Engineer: The target is isomaltosyltransferase (CtsY) from Sporosarcina globispora, possibly a single domain of it. The site is mostly loops, with a few strand residues, and the binder is an antibody Fv.

Target: VEYEAEFGVQSGVSTNTNHAGYTGTGFVDGFETLGDNVAFDVSVKAAGTYTMKVRYSSGAGNGSRAIYVNNTKVTDLALPQTTSWDTWGTATFSVSLSTGLNTVKVSYDGTSSLGINFDNIAIV

Starting binder: VH: QVQLQESGPGLVKPSETLSLTCTVSGFSITSYYVHWVRQAPGKGLEWLGVIYEYGRTDYNTPFTSRLTISVDTSKNQFSLKLSSVTAADTAVYYCARQYRGYSYGPFDYWGQGTLVTVSS VL: EIVLTQSPDFQSVTPKEKVTITCRASQSIGSDLHWYQQKPDQSPKLLIVRASQSISGIPSRFSGSGSGTDFTLTINSLEAEDAATYYCHQSYRRPLTFGQGTKLEIK

Computed backbone of the complex, before any changes:
Amino acid sequence: VEYEAEFGVQSGVSTNTNHAGYTGTGFVDGFETLGDNVAFDVSVKAAGTYTMKVRYSSGAGNGSRAIYVNNTKVTDLALPQTTSWDTWGTATFSVSLSTGLNTVKVSYDGTSSLGINFDNIAIV
Amino acid sequence: QVQLQESGPGLVKPSETLSLTCTVSGFSITSYYVHWVRQAPGKGLEWLGVIYEYGRTDYNTPFTSRLTISVDTSKNQFSLKLSSVTAADTAVYYCARQYRGYSYGPFDYWGQGTLVTVSS
Amino acid sequence: EIVLTQSPDFQSVTPKEKVTITCRASQSIGSDLHWYQQKPDQSPKLLIVRASQSISGIPSRFSGSGSGTDFTLTINSLEAEDAATYYCHQSYRRPLTFGQGTKLEIK
């Protein structure tokens, strides 16, 4: 299941369309102040380990974003440099989710890189 | 305190190469993007290009064959070279830091600018 | 390339008046338009980010509005120190471009 960043709950960030190749209607940029984030309501039928995929662009260098599940930080996800701002990468990691609704956040915090373009997440 | 400072020769002969340096302080040059912008006397602002980490550049189209922007992280310096100059390249040259969090963005800090005159 | 056309090119204004400067883009640029102030012999100074976002340290009399192709910088109750040239700037697509400028002078 894919969750588009531009349809998540945005805090301190904004939707943009100035680079091609995004899914949906745009992507999110503007991660500049600590705590800036996009949040998603992710519902799963069973508690367990899921694969989370983050689609992003990091044209200036290696990036990172903090991932929170139900207000607990679960990782600082590496977002390796993409070949340009018009190319998109996918970062993958394992995430533990509870039965039912989980709040998943992609956040800029004290360990995060400054600029990335954030397109979507997928939970599989 | 964020600062950017342009330096280089103020007079360049036609057909030669204009060469400028932007020295920065108060921020990590591996974490921010620095652009070059020029302004001909009495005229508006013209974007020249940007350099990203690891040497990737985007240049304004008319300059792609003449412009080289580079970075020396050990010296906190950005460099601009513009070859084959003419009188039309006479301008104040600025380096400017991109407002963070964006692939392209506004410029939140500017150097004071340096005038380069192209004259025989 | 995206052309930004400002209006007016020049305006002589009286202190305390409301001043409106427009910027029209040749194609939609969303909200990726920024405003700068440039006083004589100085570098540009960023005033407004992404059409309407204020910046710490900029007087509240400066505001911006618009999206798409039509953008406005407003100076409520002009001060004498606001005499300067004002530029709009788009960061939507390369090449990054500026408007031709609007010069404000005090009557």
């Amino acid at each position: 299941v894919e969750y588009e960043a531009e349809f998540g709950v945005q805090s301190g960030v904004s939707t943009n369309t100035n680079h091609a190749g995004y899914t949906g209607t745009g992507f999110v940029d503007g991660f500049e102040t600590l705590g800036d984030n996009v949040a998603f309501d992710v519902s799963v039928k069973a508690a367990g380990t899921y694969t989370m995929k983050v689609r992003y662009s990091s044209g200036a260098g290696n990036g990172s974003r903090a991932i929170y599940v139900n207000n607990t930080k679960v990782t600082d996800l590496a977002l390796p440099q993409t070949t340009s701002w018009d190319t998109w990468g996918t970062a993958t990691f394992s995430v533990s989710l509870s039965t039912g609704l989980n709040t998943v956040k992609v956040s800029y915090d004290g360990t995060s890189s400054l600029g990335i373009n954030f397109d979507n997440i997928a939970i599989v | 305190q964020v600062q950017l400072q342009e330096s280089g020769p103020g007079l360049v002969k036609p057909s030669e190469t204009l060469s400028l340096t932007c020295t920065v302080s108060g921020f990590s040059i591996t974490s921010y993007y620095v652009h070059w912008v020029r302004q001909a006397p009495g005229k508006g602002l013209e974007w020249l290009g940007v350099i990203y980490e690891y040497g990737r550049t985007d240049y304004n189209t008319p300059f792609t064959s003449r412009l080289t922007i580079s970075v020396d992280t050990s010296k906190n310096q950005f460099s601009l070279k513009l070859s084959s100059v003419t009188a039309a390249d006479t301008a104040v040259y600025y380096c400017a830091r991109q407002y963070r969090g964006y692939s392209y963005g506004p410029f939140d800090y500017w150097g004071q600018g340096t005038l380069v005159t192209v004259s025989s | 390339e995206i052309v930004l056309t400002q209006s007016p090119d020049f305006q002589s204004v009286t202190p305390k008046e409301k001043v409106t400067i427009t910027c029209r883009a040749s194609q939609s640029i969303g909200s990726d338009l920024h405003w700068y102030q440039q006083k004589p012999d100085q570098s540009p100074k960023l005033l407004i980010v992404r059409a309407s976002q204020s910046i710490s340290g900029i007087p509240s009399r400066f505001s911006g509005s618009g999206s798409g192709t039509d953008f406005t910088l407003t100076i409520n109750s002009l001060e004498a120190e606001d005499a300067a040239t004002y530029y709009c700037h788009q960061s939507y697509r390369r090449p990054l471009t500026f408007g031709q400028g609007t010069k404000l002078e005090i009557k």

Analyst: Numbering is sequential along each chain. All structures and binding effects here are computed predictions, not measurements.

Engineer: What do heavy Y32W and R100Y do in the first round?

Analyst: Heavy Tyr32 grazes target Leu114, while heavy Arg100 rests against it and hydrogen-bonds to the target's Glu32 backbone. The variant is far less likely to bind, by the model. No reliable pose emerges, so neither mutation can be singled out.

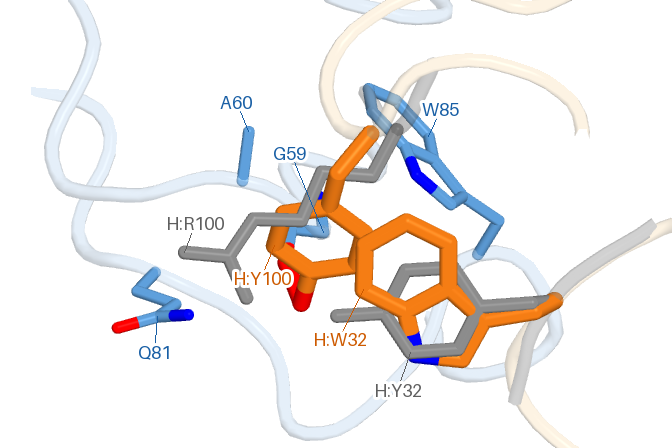
Heavy Y32W and R100Y, old binder overlaid on the new pose, with old side chains gray, new ones orange and target Gly59, Ala60, Gln81 and Trp85 blue. These views use one predicted model apiece and draw its polar contacts as dashes; a bond that most other predictions lack is treated as absent in the text.

Engineer: And heavy Y52M alone?

Analyst: Heavy Tyr52 lies against target Ala60. Predicted affinity decreases sharply. The binder's placement becomes uncertain, which suggests that a flexible chain cannot replace the flat ring here.

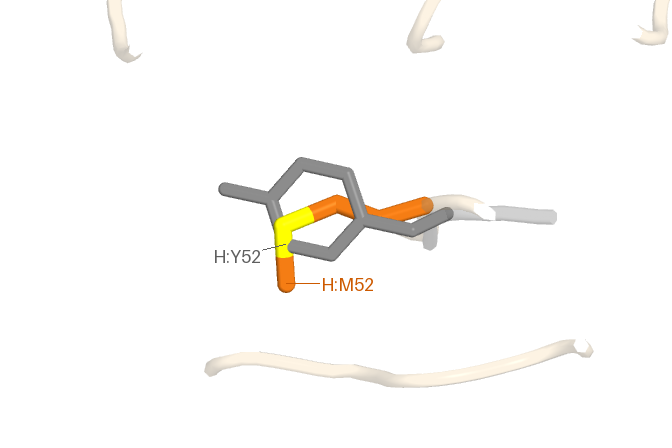
Heavy Y52M, old binder overlaid on the new pose, with no target residue near enough to draw.

Engineer: What about heavy Y52F with Y54G?

Analyst: These tyrosines touch target Ala60 and Gly61, respectively. The pair is predicted to be tolerated, without gain, so the parent sequence stays. Heavy Phe52 reaches target Trp85 as well as Ala60, perhaps offsetting the ring lost at heavy 54.

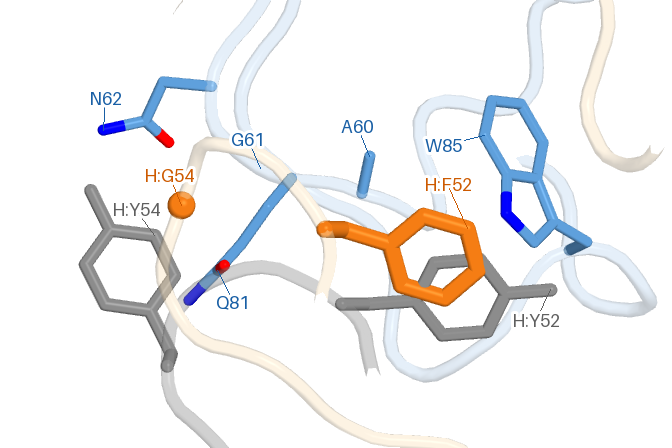
Heavy Y52F and Y54G beside target Ala60, Gly61 and Trp85.

Engineer: How do heavy Y52W and E53T fare?

Analyst: Both old residues meet target Ala60, tyrosine by packing and glutamate through a backbone hydrogen bond. The modelled interface improves, and this becomes the parent sequence. Heavy Trp52 spans target Ala60 and Trp85, while heavy Thr53 adds a second bond to Ala60's backbone. The broader ring, the short hydroxyl side chain or both may help.

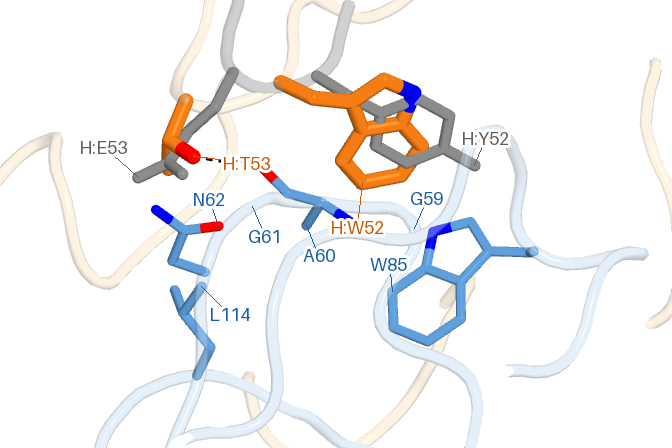
Heavy Y52W and E53T with target Ala60, Trp85 and Leu114.

Engineer: What happens with heavy Y33A and T53E?

Analyst: Heavy Tyr33 touches target Ala60 and bonds to the Gly115 backbone; heavy Thr53 holds Ala60 twice. This is predicted to be severely damaging, and no dependable pose remains. Since the starting binder docks with heavy Glu53, losing the tyrosine is the likelier cause.

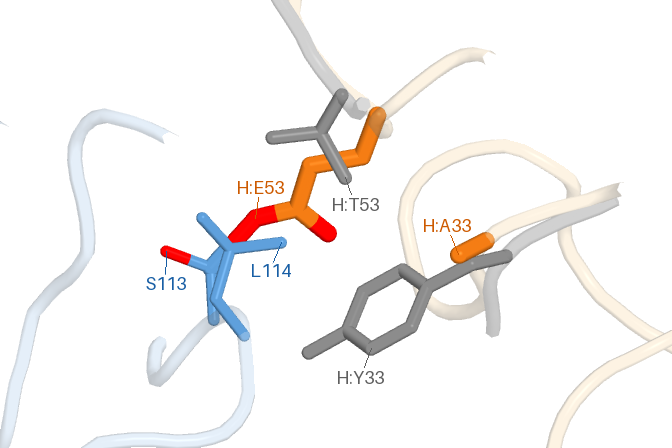
Heavy Y33A and T53E, old binder overlaid on the new pose, near target Ser113 and Leu114.

Engineer: And heavy R100Y with light V49K?

Analyst: In this parent sequence, heavy Arg100 hydrogen-bonds to target Tyr108, and light Val49, in the framework, makes no lasting contact. Predicted affinity increases, and both mutations are kept. Heavy Tyr100 retains that bond, packs against target Tyr108 and Leu114, and bonds to Leu114's backbone. Light Lys49 forms a salt bridge with target Glu32. Either could contribute, and R100Y is evidently acceptable in this setting.

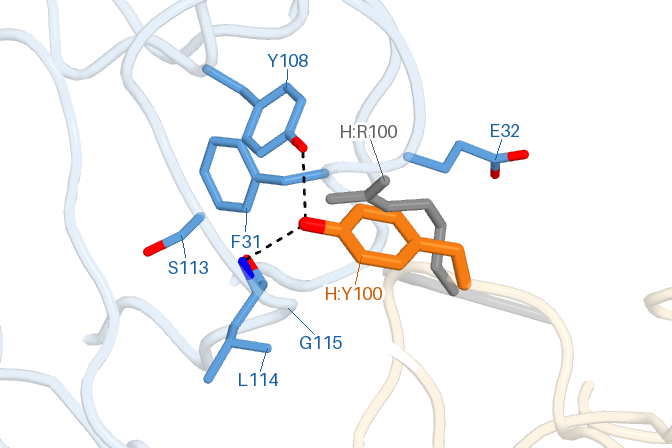
Heavy R100Y among target Glu32, Tyr108 and Leu114.

Engineer: What about heavy Y54L and light K49Y?

Analyst: Heavy Tyr54 now covers target Gly59 through Gly61 and Gln81, bonding to Gly59's backbone, while light Lys49 pairs with target Glu32. The modelled interface deteriorates greatly, with no trustworthy pose. Losing the hydroxyl and the positive charge may both matter.

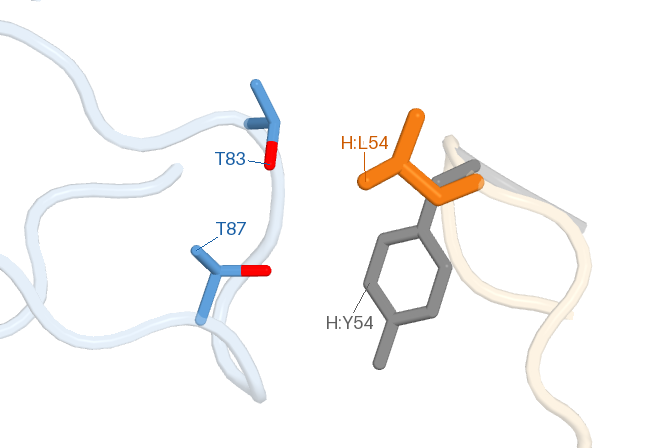
Heavy Y54L, old binder overlaid on the new pose, near target Thr83 and Thr87.

Engineer: And heavy Y54T and R56Q with light R50T?

Analyst: Heavy Tyr54 and Arg56 bond to the target's Gly59 backbone, and light Arg50 to target Ser14. Predicted affinity decreases. Both new heavy residues bond to target Gln81, but light Thr50 makes no stable contact, and the light Lys49 salt bridge and light Tyr92's bond to target Thr17 disappear. Those losses may outweigh the gains.

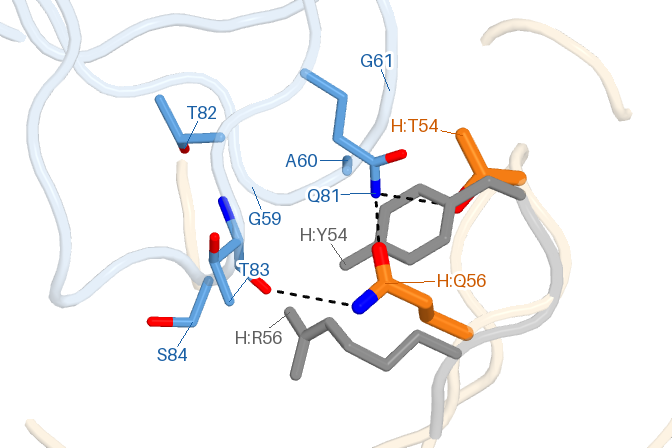
Heavy Y54T and R56Q beside target Gly59, Gln81 and Thr83.

Engineer: What do light S91A and R93Q do?

Analyst: In CDR-L3, Ser91 only brushes target Asn18, and Arg93 has no persistent partner. Predicted affinity is essentially unchanged, so neither is kept. The replacements are equally detached, suggesting these side chains contribute little.

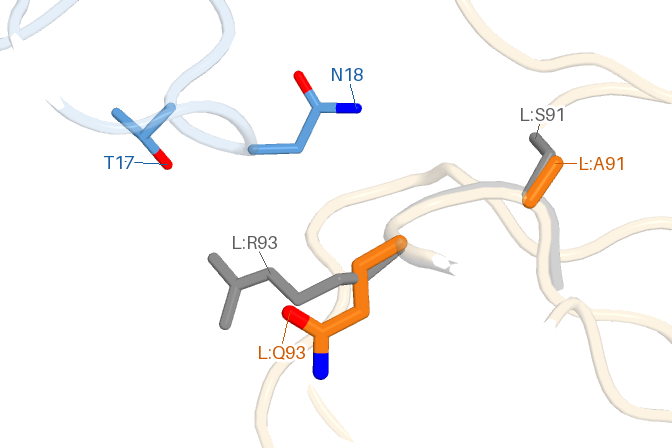
Light S91A and R93Q near target Thr17 and Asn18.

Engineer: How about heavy Y54S, R56Q and Y99W?

Analyst: Heavy Tyr54 and Arg56 hold the target's Gly59 backbone; heavy Tyr99 touches and bonds to target Glu32. The combination is predicted to be advantageous and becomes the parent sequence. Heavy Ser54 and Gln56 both bond to target Gln81, and to the Ala60 and Thr83 backbones, respectively. Heavy Trp99 keeps the Glu32 bond. Neutral polar side chains seem to suit these exposed loop backbones, though no mutation is isolated.

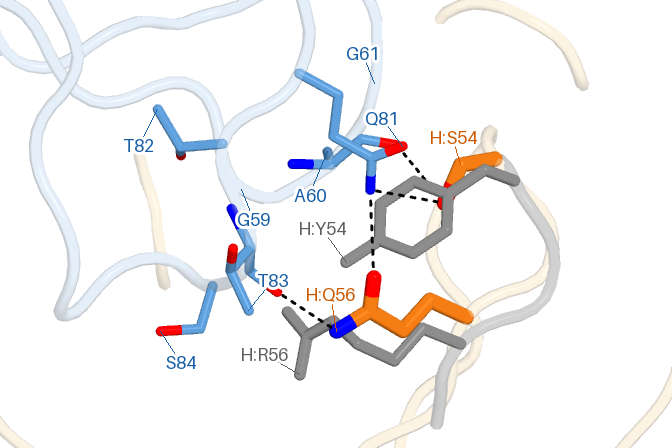
Heavy Y54S and R56Q with target Ala60, Gln81 and Thr83.

Engineer: What comes of heavy T53L and Y100T?

Analyst: Heavy Thr53 bonds twice to target Ala60, and heavy Tyr100 sits against target Glu32, Tyr108 and Leu114. By the model, binding becomes much less likely. The replacements make only backbone bonds, to target Ala60 and Gly115, respectively. Losing the threonine hydroxyl and the tyrosine ring plausibly explains it.

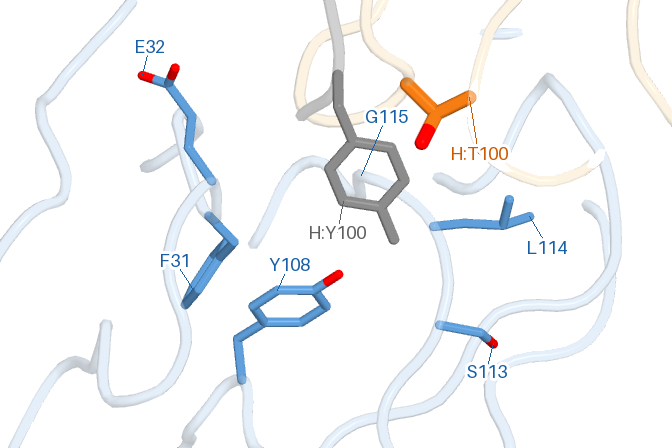
Heavy Y100T amid target Tyr108, Leu114 and Gly115.

Engineer: And heavy Q56R with S103H?

Analyst: Heavy Gln56 bonds to target Gln81 and Thr83. Heavy Ser103 nestles against target His19 and Trp85, bonding to His19. Predicted affinity decreases steeply, and the pose is unresolved. Earlier parent sequences accommodate heavy Arg56, so crowding by the larger histidine is the stronger suspect.

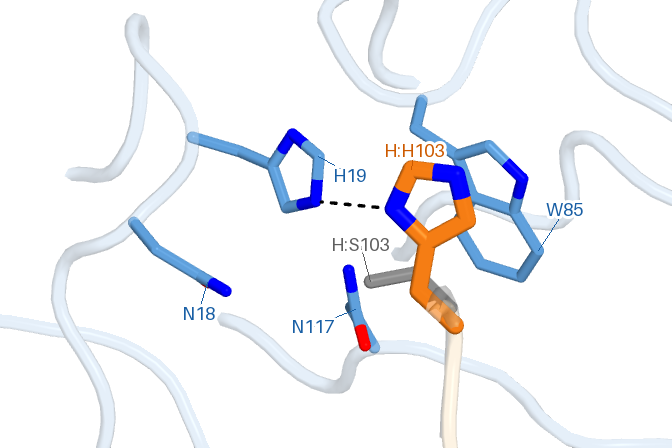
Heavy S103H with target Asn18, His19, Trp85 and Asn117.

Engineer: What about heavy W99R and light R93N?

Analyst: Heavy Trp99 bonds to target Glu32, while light Arg93 skims target Thr17 and Asn18. The modelled interface deteriorates. Heavy Arg99 reaches Glu32's backbone without forming a salt bridge, and light Asn93 stays peripheral. Heavy Thr53 and Ser54 each lose a bond to target Ala60, perhaps reflecting a shifted fit.

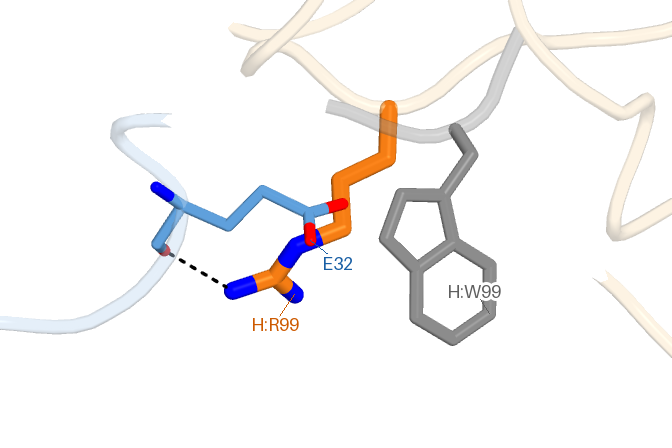
Heavy W99R beside target Glu32.

Engineer: And heavy T53F and Y100W with light Y92S?

Analyst: Heavy Thr53 bonds to target Ala60, heavy Tyr100 to target Tyr108 and Leu114, and light Tyr92 grips target Thr17 and Asn18. The set is predicted to be highly damaging. Both new rings touch Leu114, but bonds to the Ala60 and Leu114 backbones vanish, and light Ser92 retains only its backbone bond to Asn18. Bulk apparently cannot make up for these losses.

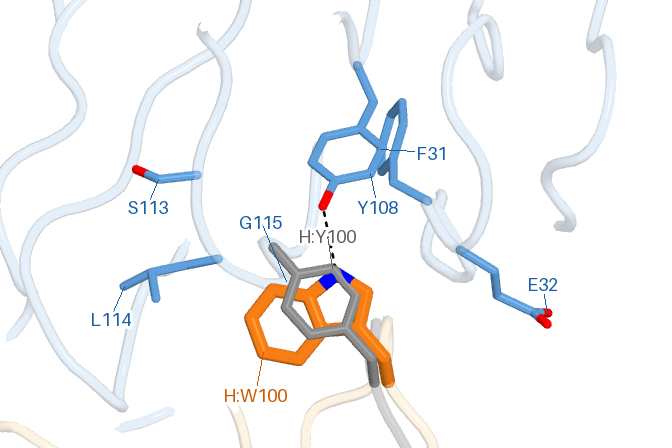
Heavy Y100W with target Glu32, Tyr108 and Leu114.

Engineer: Which design is best overall?

Analyst: The one carrying heavy Y52W, E53T, Y54S, R56Q, Y99W and R100Y with light V49K. Its modelled pose is confident, and its predicted affinity is far above the start's.

Final binder: VH: QVQLQESGPGLVKPSETLSLTCTVSGFSITSYYVHWVRQAPGKGLEWLGVIWTSGQTDYNTPFTSRLTISVDTSKNQFSLKLSSVTAADTAVYYCARQWYGYSYGPFDYWGQGTLVTVSS VL: EIVLTQSPDFQSVTPKEKVTITCRASQSIGSDLHWYQQKPDQSPKLLIKRASQSISGIPSRFSGSGSGTDFTLTINSLEAEDAATYYCHQSYRRPLTFGQGTKLEIK

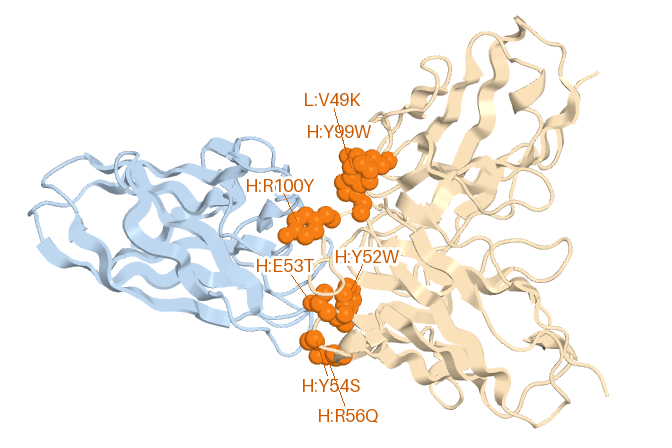
The whole final complex, target pale blue and binder pale orange, with side chains that differ from the start as orange spheres.

Engineer: So what does this target want from a binder?

Analyst: The predictions favor aromatic rings at heavy 33 and 52 against target Ala60, with heavy Thr53, Ser54 and Gln56 hydrogen-bonding to the nearby loops. In CDR-H3, they favor Tyr100 against target Tyr108 and Leu114, aromatic hydrogen-bond donors at heavy 99 and 102 for target Glu32, and a small polar residue at heavy 103. On the light chain, Lys49 and Arg94 pair with target Glu32 and Asp86, while Tyr92 covers target Thr17 and Asn18.

They disfavor methionine at heavy 52. Less certainly, because the mutations come in groups, they disfavor removing the rings at heavy 33, 99 or 100 or light 92, placing large hydrophobic residues at heavy 53, enlarging heavy 103, or losing the charge at light 49.